Interviewer: The target is the antibiotic biosynthesis monooxygenase of Iodobacter ciconiae: MVGPVSPPPSNSNKHRPHTMSMYIFATLESLPHTVEEVRAVLRNMAVSSRQEPGCLHYQLLQSAEQPTLLHVFEEYKDAESISAHQASPHYQNYRQIISDKLARQPSVTIMTSLLTDRSGH

The starting design is a 73-residue minibinder: EVSEEEREIRNALTALQILYDVVDSAPIGGAEKAIAKWFKDNRGLLTPKQRETFLRFARVYIKAARKAKRAQQ

Here is the predicted structure of the unmutated complex.
Amino acid sequence: MVGPVSPPPSNSNKHRPHTMSMYIFATLESLPHTVEEVRAVLRNMAVSSRQEPGCLHYQLLQSAEQPTLLHVFEEYKDAESISAHQASPHYQNYRQIISDKLARQPSVTIMTSLLTDRSGH
Amino acid sequence: EVSEEEREIRNALTALQILYDVVDSAPIGGAEKAIAKWFKDNRGLLTPKQRETFLRFARVYIKAARKAKRAQQ
């Protein structure tokens, strides 16, 4: 199985200053017949998002019990990075492609951590 | 007991969440207009600090969106 996979850029381990990361947890539910299309769109989103300077982590997850239920967990270095992500061409493309493939509007929640990030390790 | 720093974080989260939701609810290509309309209609729901923060994040979004649009041409 081979898809177009970009390796992470050199120095993809972004330095973490003493600032509070911001996190996004998103939940999408596909229609029964669109699961694979939604997965493919989100996979492309992950590749592009991980190349953003402000994106520190981006994980795509699928519910074990409900395959149509997909989650994205994301970490950004600051609020401006979240705005840049949402404004990006890949985010705009995702919105156009996904709009008629979901059972309901995605849930997107922006959060901060309650615990301090692990000390640079 | 809420520190000044924690209060600033809470204000930023509120503003950012609202902005994110406004953009995602807008028609494709219509986010800038939707942001302006939401703010005019709803600014009274925000404290003065939250308004300032919302507008700061909105300007960041709009600048990034315009840059992305130029790159697509």
């Amino acid at each position: 199985m081979v898809g177009p996979v970009s390796p992470p850029p050199s120095n993809s381990n972004k330095h973490r200053p003493h600032t509070m990361s911001m996190y996004i947890f998103a939940t999408l539910e596909s229609l029964p017949h669109t699961v694979e299309e939604v997965r493919a769109v989100l996979r492309n989103m992950a590749v592009s998002s991980r190349q953003e300077p402000g994106c520190l982590h981006y994980q795509l997850l699928q519910s074990a019990e409900q395959p149509t239920l997909l989650h994205v967990f994301e970490e950004y270095k600051d609020a401006e990075s979240i705005s840049a992500h949402q404004a990006s061409p890949h985010y705009q493309n995702y919105r156009q492609i996904i709009s008629d493939k979901l059972a309901r509007q995605p849930s997107v929640t922006i959060m901060t951590s309650l615990l301090t990030d692990r000390s640079g390790h | 007991e809420v520190s000044e720093e924690e209060r600033e974080i809470r204000n930023a989260l509120t503003a950012l969440q609202i902005l994110y939701d406004v953009v995602d609810s807008a028609p494709i290509g219509g986010a800038e207009k939707a942001i302006a309309k939401w703010f005019k209609d709803n600014r009274g729901l925000l404290t003065p600090k939250q308004r300032e923060t919302f507008l700061r994040f909105a300007r960041v979004y709009i600048k990034a969106a315009r840059k992305a649009k130029r790159a697509q041409q």

Where do they meet?

Designer: The site spans a helical stretch of the target, from Ala79 to Gln96, and a strand carrying Val108 and Ile110. The binder's first helix lies across both, the following loop reaches target Arg95, and its third helix runs along target Glu80 to Pro89. All structures and binding changes here are computed, and none is confirmed by measurement.

Interviewer: The first step is Y20H. Is it predicted to let the binder engage the target more strongly?

Designer: Yes, more strongly. Binder Tyr20 packs against target Ile82, Gln86, Tyr91, Val108 and Ile110, and hydrogen-bonds to Tyr91. Histidine gives up Ile82 and Tyr91 but keeps the others, along with a backbone hydrogen bond to Gln86. The smaller ring may fit more comfortably, though the contacts alone don't explain the gain. This becomes the current lead.

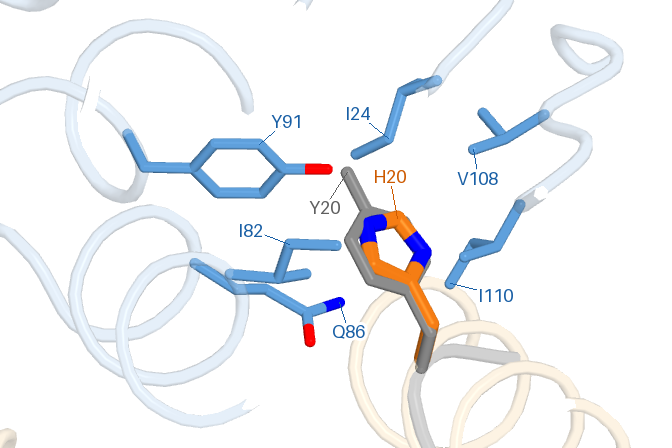
Y20H near target Ile82, Gln86, Tyr91, Val108 and Ile110, with the old side chain gray, the new one orange and target residues blue. The close-ups each come from a single predicted structure, whose polar contacts are dashed; the text goes by what most predictions agree on, which may be fewer bonds.

Interviewer: Would F57N be expected to mature affinity?

Designer: No, predicted affinity erodes sharply. Phe57, in the binder's third helix, rests on target Ala79, and with asparagine there the binder has no reliable placement. Losing that hydrophobic cover may matter in this version of the design.

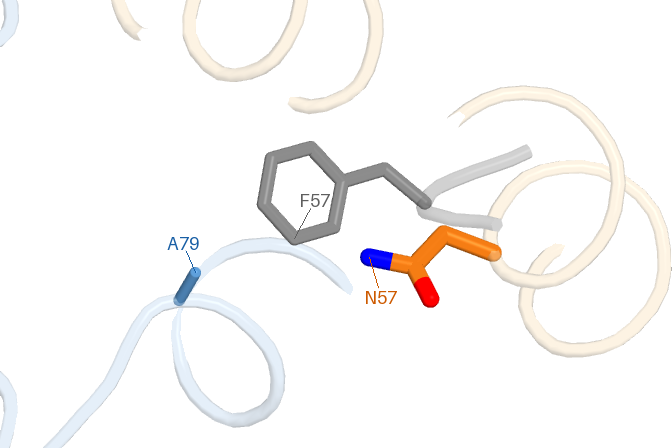
F57N laid onto the earlier pose, beside target Ala79.

Interviewer: How does A26I affect the computed favourability of binding?

Designer: It goes down a long way. Ala26, in the binder's loop, hydrogen-bonds through its backbone to target Arg95. The isoleucine variant yields no convincing complex, perhaps because a branched side chain disturbs the loop's shape.

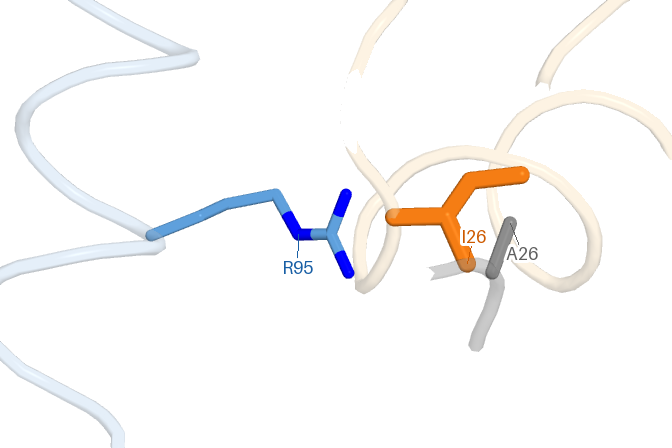
A26I laid onto the earlier pose, beside target Arg95.

Interviewer: Does A26E impair binding in the model?

Designer: Yes, predicted binding is badly impaired. Glutamate might seem a natural partner for target Arg95, but the existing bond uses the binder's backbone, and this variant cannot be placed with confidence. A complementary charge apparently doesn't make up for replacing the small alanine.

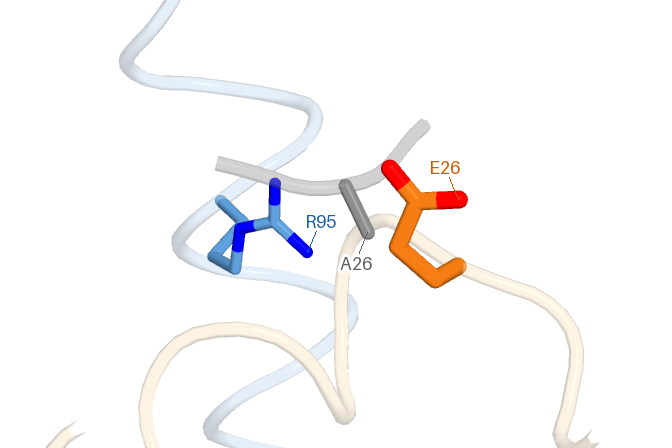
A26E laid onto the earlier pose, next to target Arg95.

Interviewer: Is I28V/F57N predicted to improve recognition of the target?

Designer: Yes, recognition improves. In the binder's loop, Val28 lies against target Arg95 and Gln96, as isoleucine did. Asn57 only grazes target Ala79, Glu80 and Ser83. F57N alone fares very poorly, so its effect seems to depend on context, but the contacts don't show why, and I28V is untested alone. Both edits join the current lead.

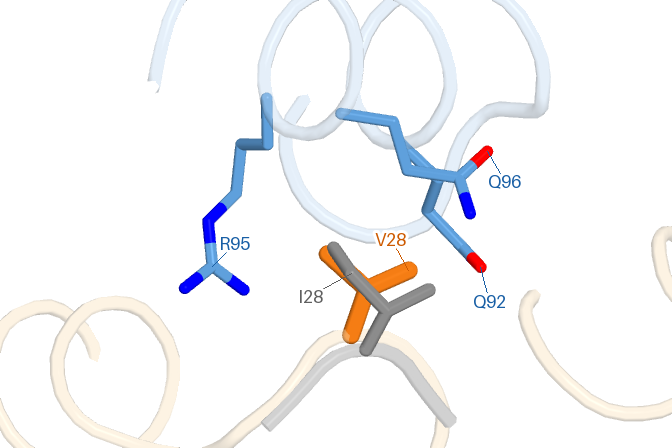
I28V among target Gln92, Arg95 and Gln96.

Interviewer: Should we expect Q17L/A26Y to give stronger engagement?

Designer: No, it is predicted to be far weaker, with no trustworthy pose. Gln17, in the binder's first helix, hydrogen-bonds to the backbone of target Val108 and Ile110, which a leucine side chain cannot do. Tyrosine also adds bulk where binder Ala26 meets target Arg95. Either edit could be responsible.

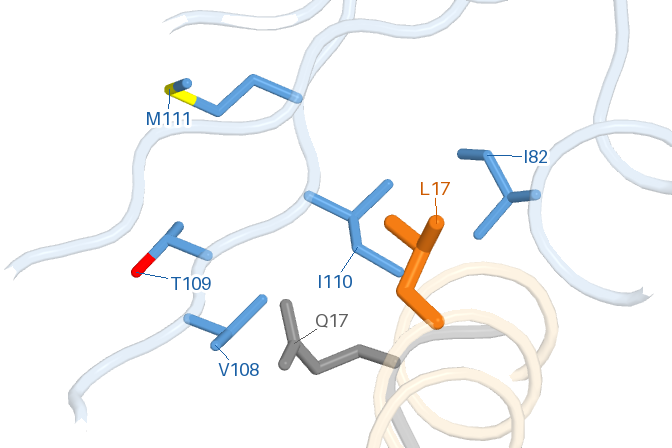
Q17L laid onto the earlier pose, near target Ile82 and Val108 to Met111.

Interviewer: Would I9K/V60L count as affinity-maturing in the predictions?

Designer: No, predicted affinity stays about flat. In the binder's first helix, Lys9 loses the contact isoleucine makes with target Thr112. In the third, Leu60 keeps valine's contact with target Glu80 but not Ser83. Binder Leu16 meanwhile picks up target Met22, so small losses and gains may cancel. The current lead stands.

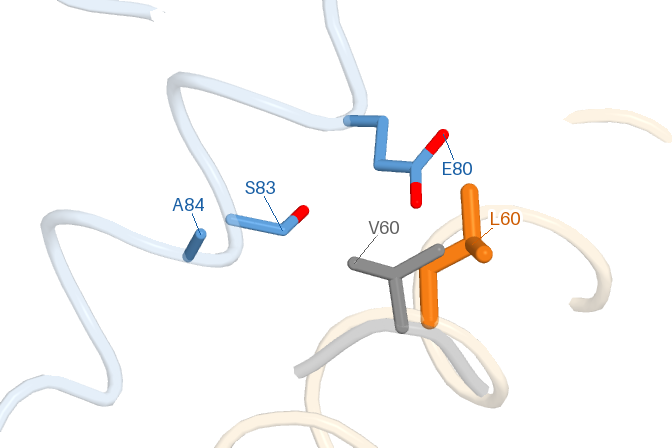
V60L beside target Glu80, Ser83 and Ala84.

Interviewer: What does L16F/P27I do to the modelled favourability of binding?

Designer: It drops steeply, and no dependable complex emerges. Binder Leu16 nestles against target Ala79, Ile82 and Ile110, where phenylalanine may be too large. Binder Pro27 hardly reaches target Arg95, but its rigid ring could help shape the loop. The two effects can't be separated.

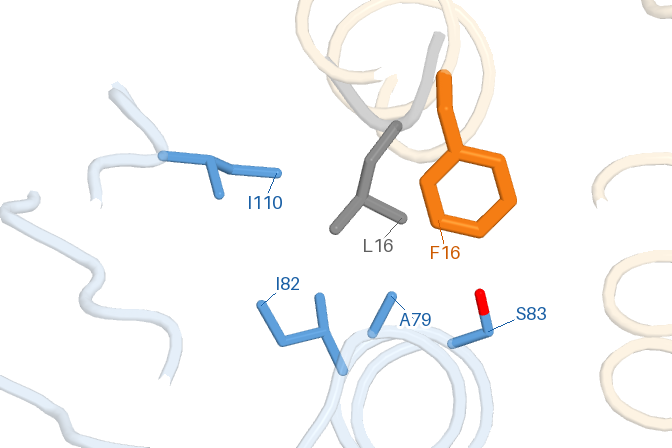
L16F laid onto the earlier pose, among target Ala79, Ile82, Ser83 and Ile110.

Interviewer: Is L16N predicted to impair binding?

Designer: Yes, severely. Leucine's packing on target Ala79, Ile82 and Ile110 disappears, and binder Asn16 merely brushes target Val108 and Thr109. Burying a polar amide against that hydrophobic patch is probably costly.

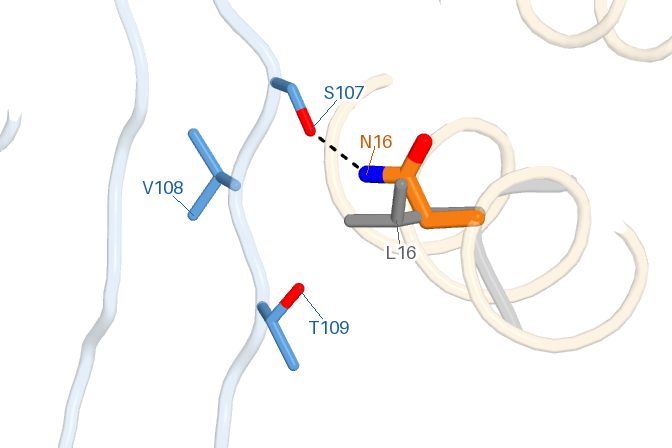
L16N with the old binder laid onto the new pose, near target Ser107, Val108 and Thr109.

Interviewer: Does N57V confer better recognition in the model?

Designer: No, predicted recognition is far worse. Binder Asn57 sits lightly against target Ala79, Glu80 and Ser83, while valine finds no lasting contact. The binder shifts, losing Gln17's hydrogen bonds to the target strand and His20's to target Gln86. Valine's branching near the backbone may suit this helix position poorly.

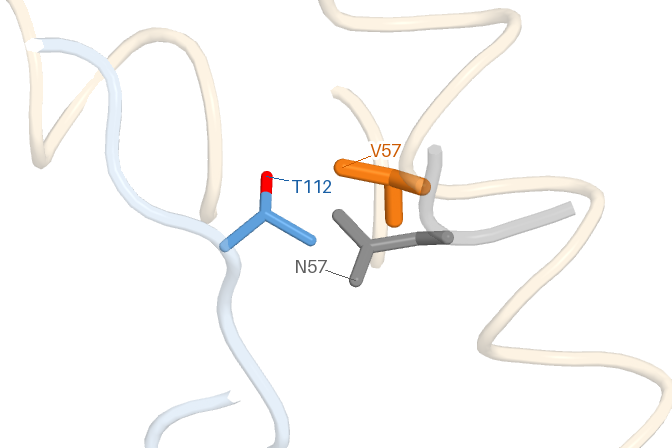
N57V with the old binder laid onto the new pose, near target Thr112.

Interviewer: Will I9L/D24M let the modelled binder engage more strongly?

Designer: No, much less strongly. Binder Leu9 keeps target Thr112 and adds Met20. At the first helix's far end, binder Met24 retains the packing on target Tyr91 and the backbone bond to Arg95, but loses aspartate's hydrogen bonds to Gln86 and Tyr91. Binder His20's backbone bond to Gln86 goes too, although Asn57 gains a bond to target Ser83. The broken polar network is a plausible cause, but neither edit is isolated.

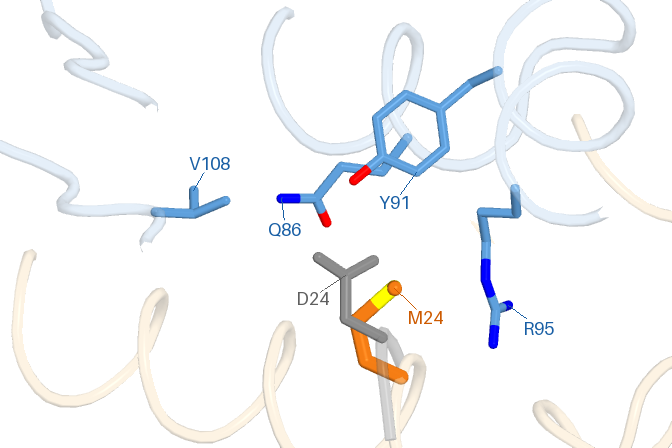
D24M among target Gln86, Tyr91, Arg95 and Val108.

Interviewer: Would A26Y by itself be expected to mature affinity?

Designer: No, computed affinity erodes greatly. The loop's bond from position 26 to target Arg95 vanishes, and tyrosine finds no stable partner. The binder moves, so that its Leu13 leaves target Thr112 for Ala79, and its Leu16 leaves Ala79 and Ile110 for Ser83. Together with isoleucine and glutamate, this suggests position 26 needs to stay small.

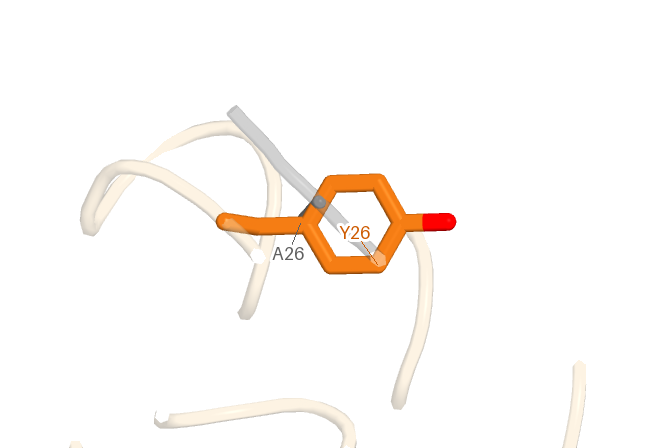
A26Y with the old binder laid onto the new pose, and no target residue close enough to draw.

Interviewer: How is the predicted favourability of binding affected by A12S/A64V?

Designer: It goes up. Position 12, in the binder's first helix, makes no consistent target contact as either residue. In the third helix, Ala64 scarcely reaches target Ala87, whereas Val64 packs on both Ala84 and Ala87. Binder Leu16 loses target Ile110. Valine plausibly fills space over the small alanines, though the gain belongs to the pair, and both enter the current lead.

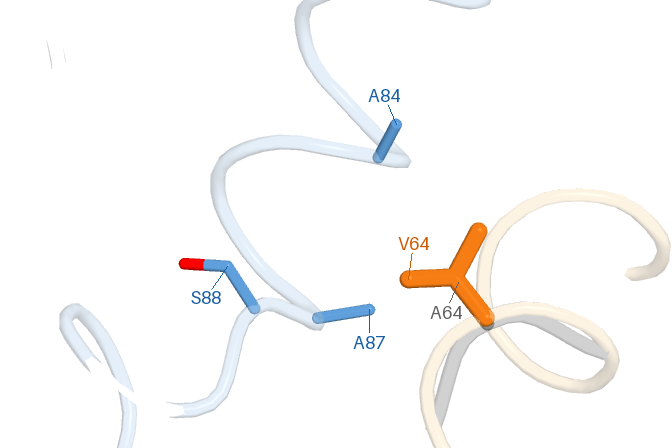
A64V beside target Ala84, Ala87 and Ser88.

Interviewer: Does L16A/A31G impair computed binding?

Designer: No, it is left essentially intact. Binder Leu16 now packs only on target Ala79, and alanine just skims Ala79 and Ile110. Position 31, in the binder's second helix, has no regular target contact before or after. Binder Leu13 gains target Met22, while Asn57 loses a hydrogen bond it has in the current lead to the backbone of target Glu80. A small nonpolar residue seems tolerable at 16, but neither edit is kept.

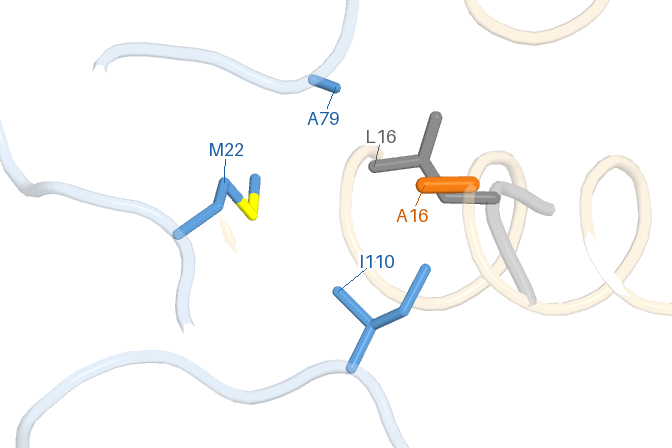
L16A near target Met22, Ala79 and Ile110.

Interviewer: Is V2L/R51Q expected to improve recognition?

Designer: No, predicted recognition is about the same. Position 2 is near the binder's N-terminus and position 51 is in its third helix. Neither holds a contact with the target in either form, which probably explains the indifference. The current lead stays.

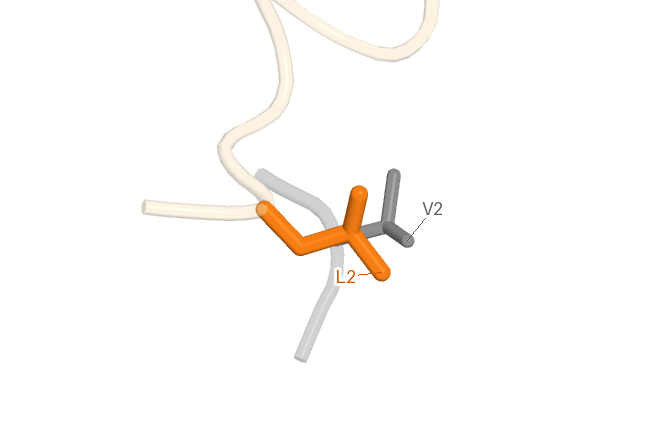
V2L, with no target residue near enough to draw.

Interviewer: Will R10E/L16A strengthen engagement in the model?

Designer: No, the binder is predicted to engage about as strongly. The charge reversal at position 10, in its first helix, involves no persistent target contact. Binder Ala16 again trades leucine's packing on target Ala79 for a faint touch on Ala79 and Ile110, and Asn57 again loses its bond to target Glu80. The pair is not carried forward.

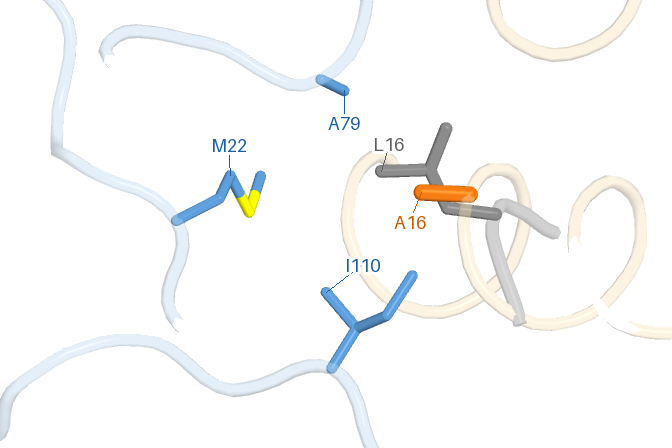
L16A beside target Met22, Ala79 and Ile110.

Interviewer: Which design is best overall?

Designer: The one carrying A12S/Y20H/I28V/F57N/A64V, which has a confidently modelled interface and is predicted to bind far better than the start. Its sequence is: EVSEEEREIRNSLTALQILHDVVDSAPVGGAEKAIAKWFKDNRGLLTPKQRETFLRNARVYIKVARKAKRAQQ

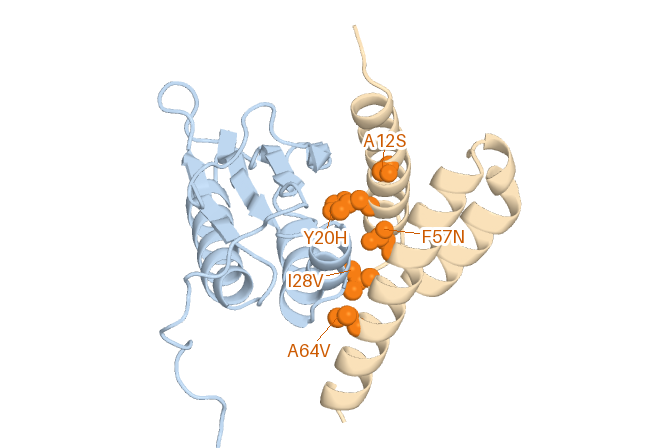
The whole final complex, with the target pale blue, the binder pale orange and side chains that differ from the start as orange spheres.

Interviewer: So what does this target want from a binder?

Designer: Along the binder's first helix, the predictions favor hydrophobic Leu13 against target Ile110 to Thr112, and a nonpolar residue of modest size at 16. Polar groups fill out that face: Gln17 bonds to the target strand's backbone, histidine is preferred to tyrosine at 20 beside target Gln86, and Asp24 bonds to target Gln86 and Tyr91. The backbones of binder residues 23, 24 and 26 hold target Arg95, with a small alanine at 26 and Val28 packed alongside.

On the third helix, the favored design pairs Arg56 with target Glu80, and lays Val60, Tyr61, Val64 and Ala68 along the target from Glu80 to Pro89. Asn57 bonds to the backbone of target Glu80, but is favored only in designs that also carry Val28.

The predictions argue against larger residues at binder position 26, asparagine at 16 and valine at 57. Less certainly, since these edits come in pairs, they discourage adding bulk at 16, replacing Pro27, or removing the hydrogen-bonding side chains at 17 and 24.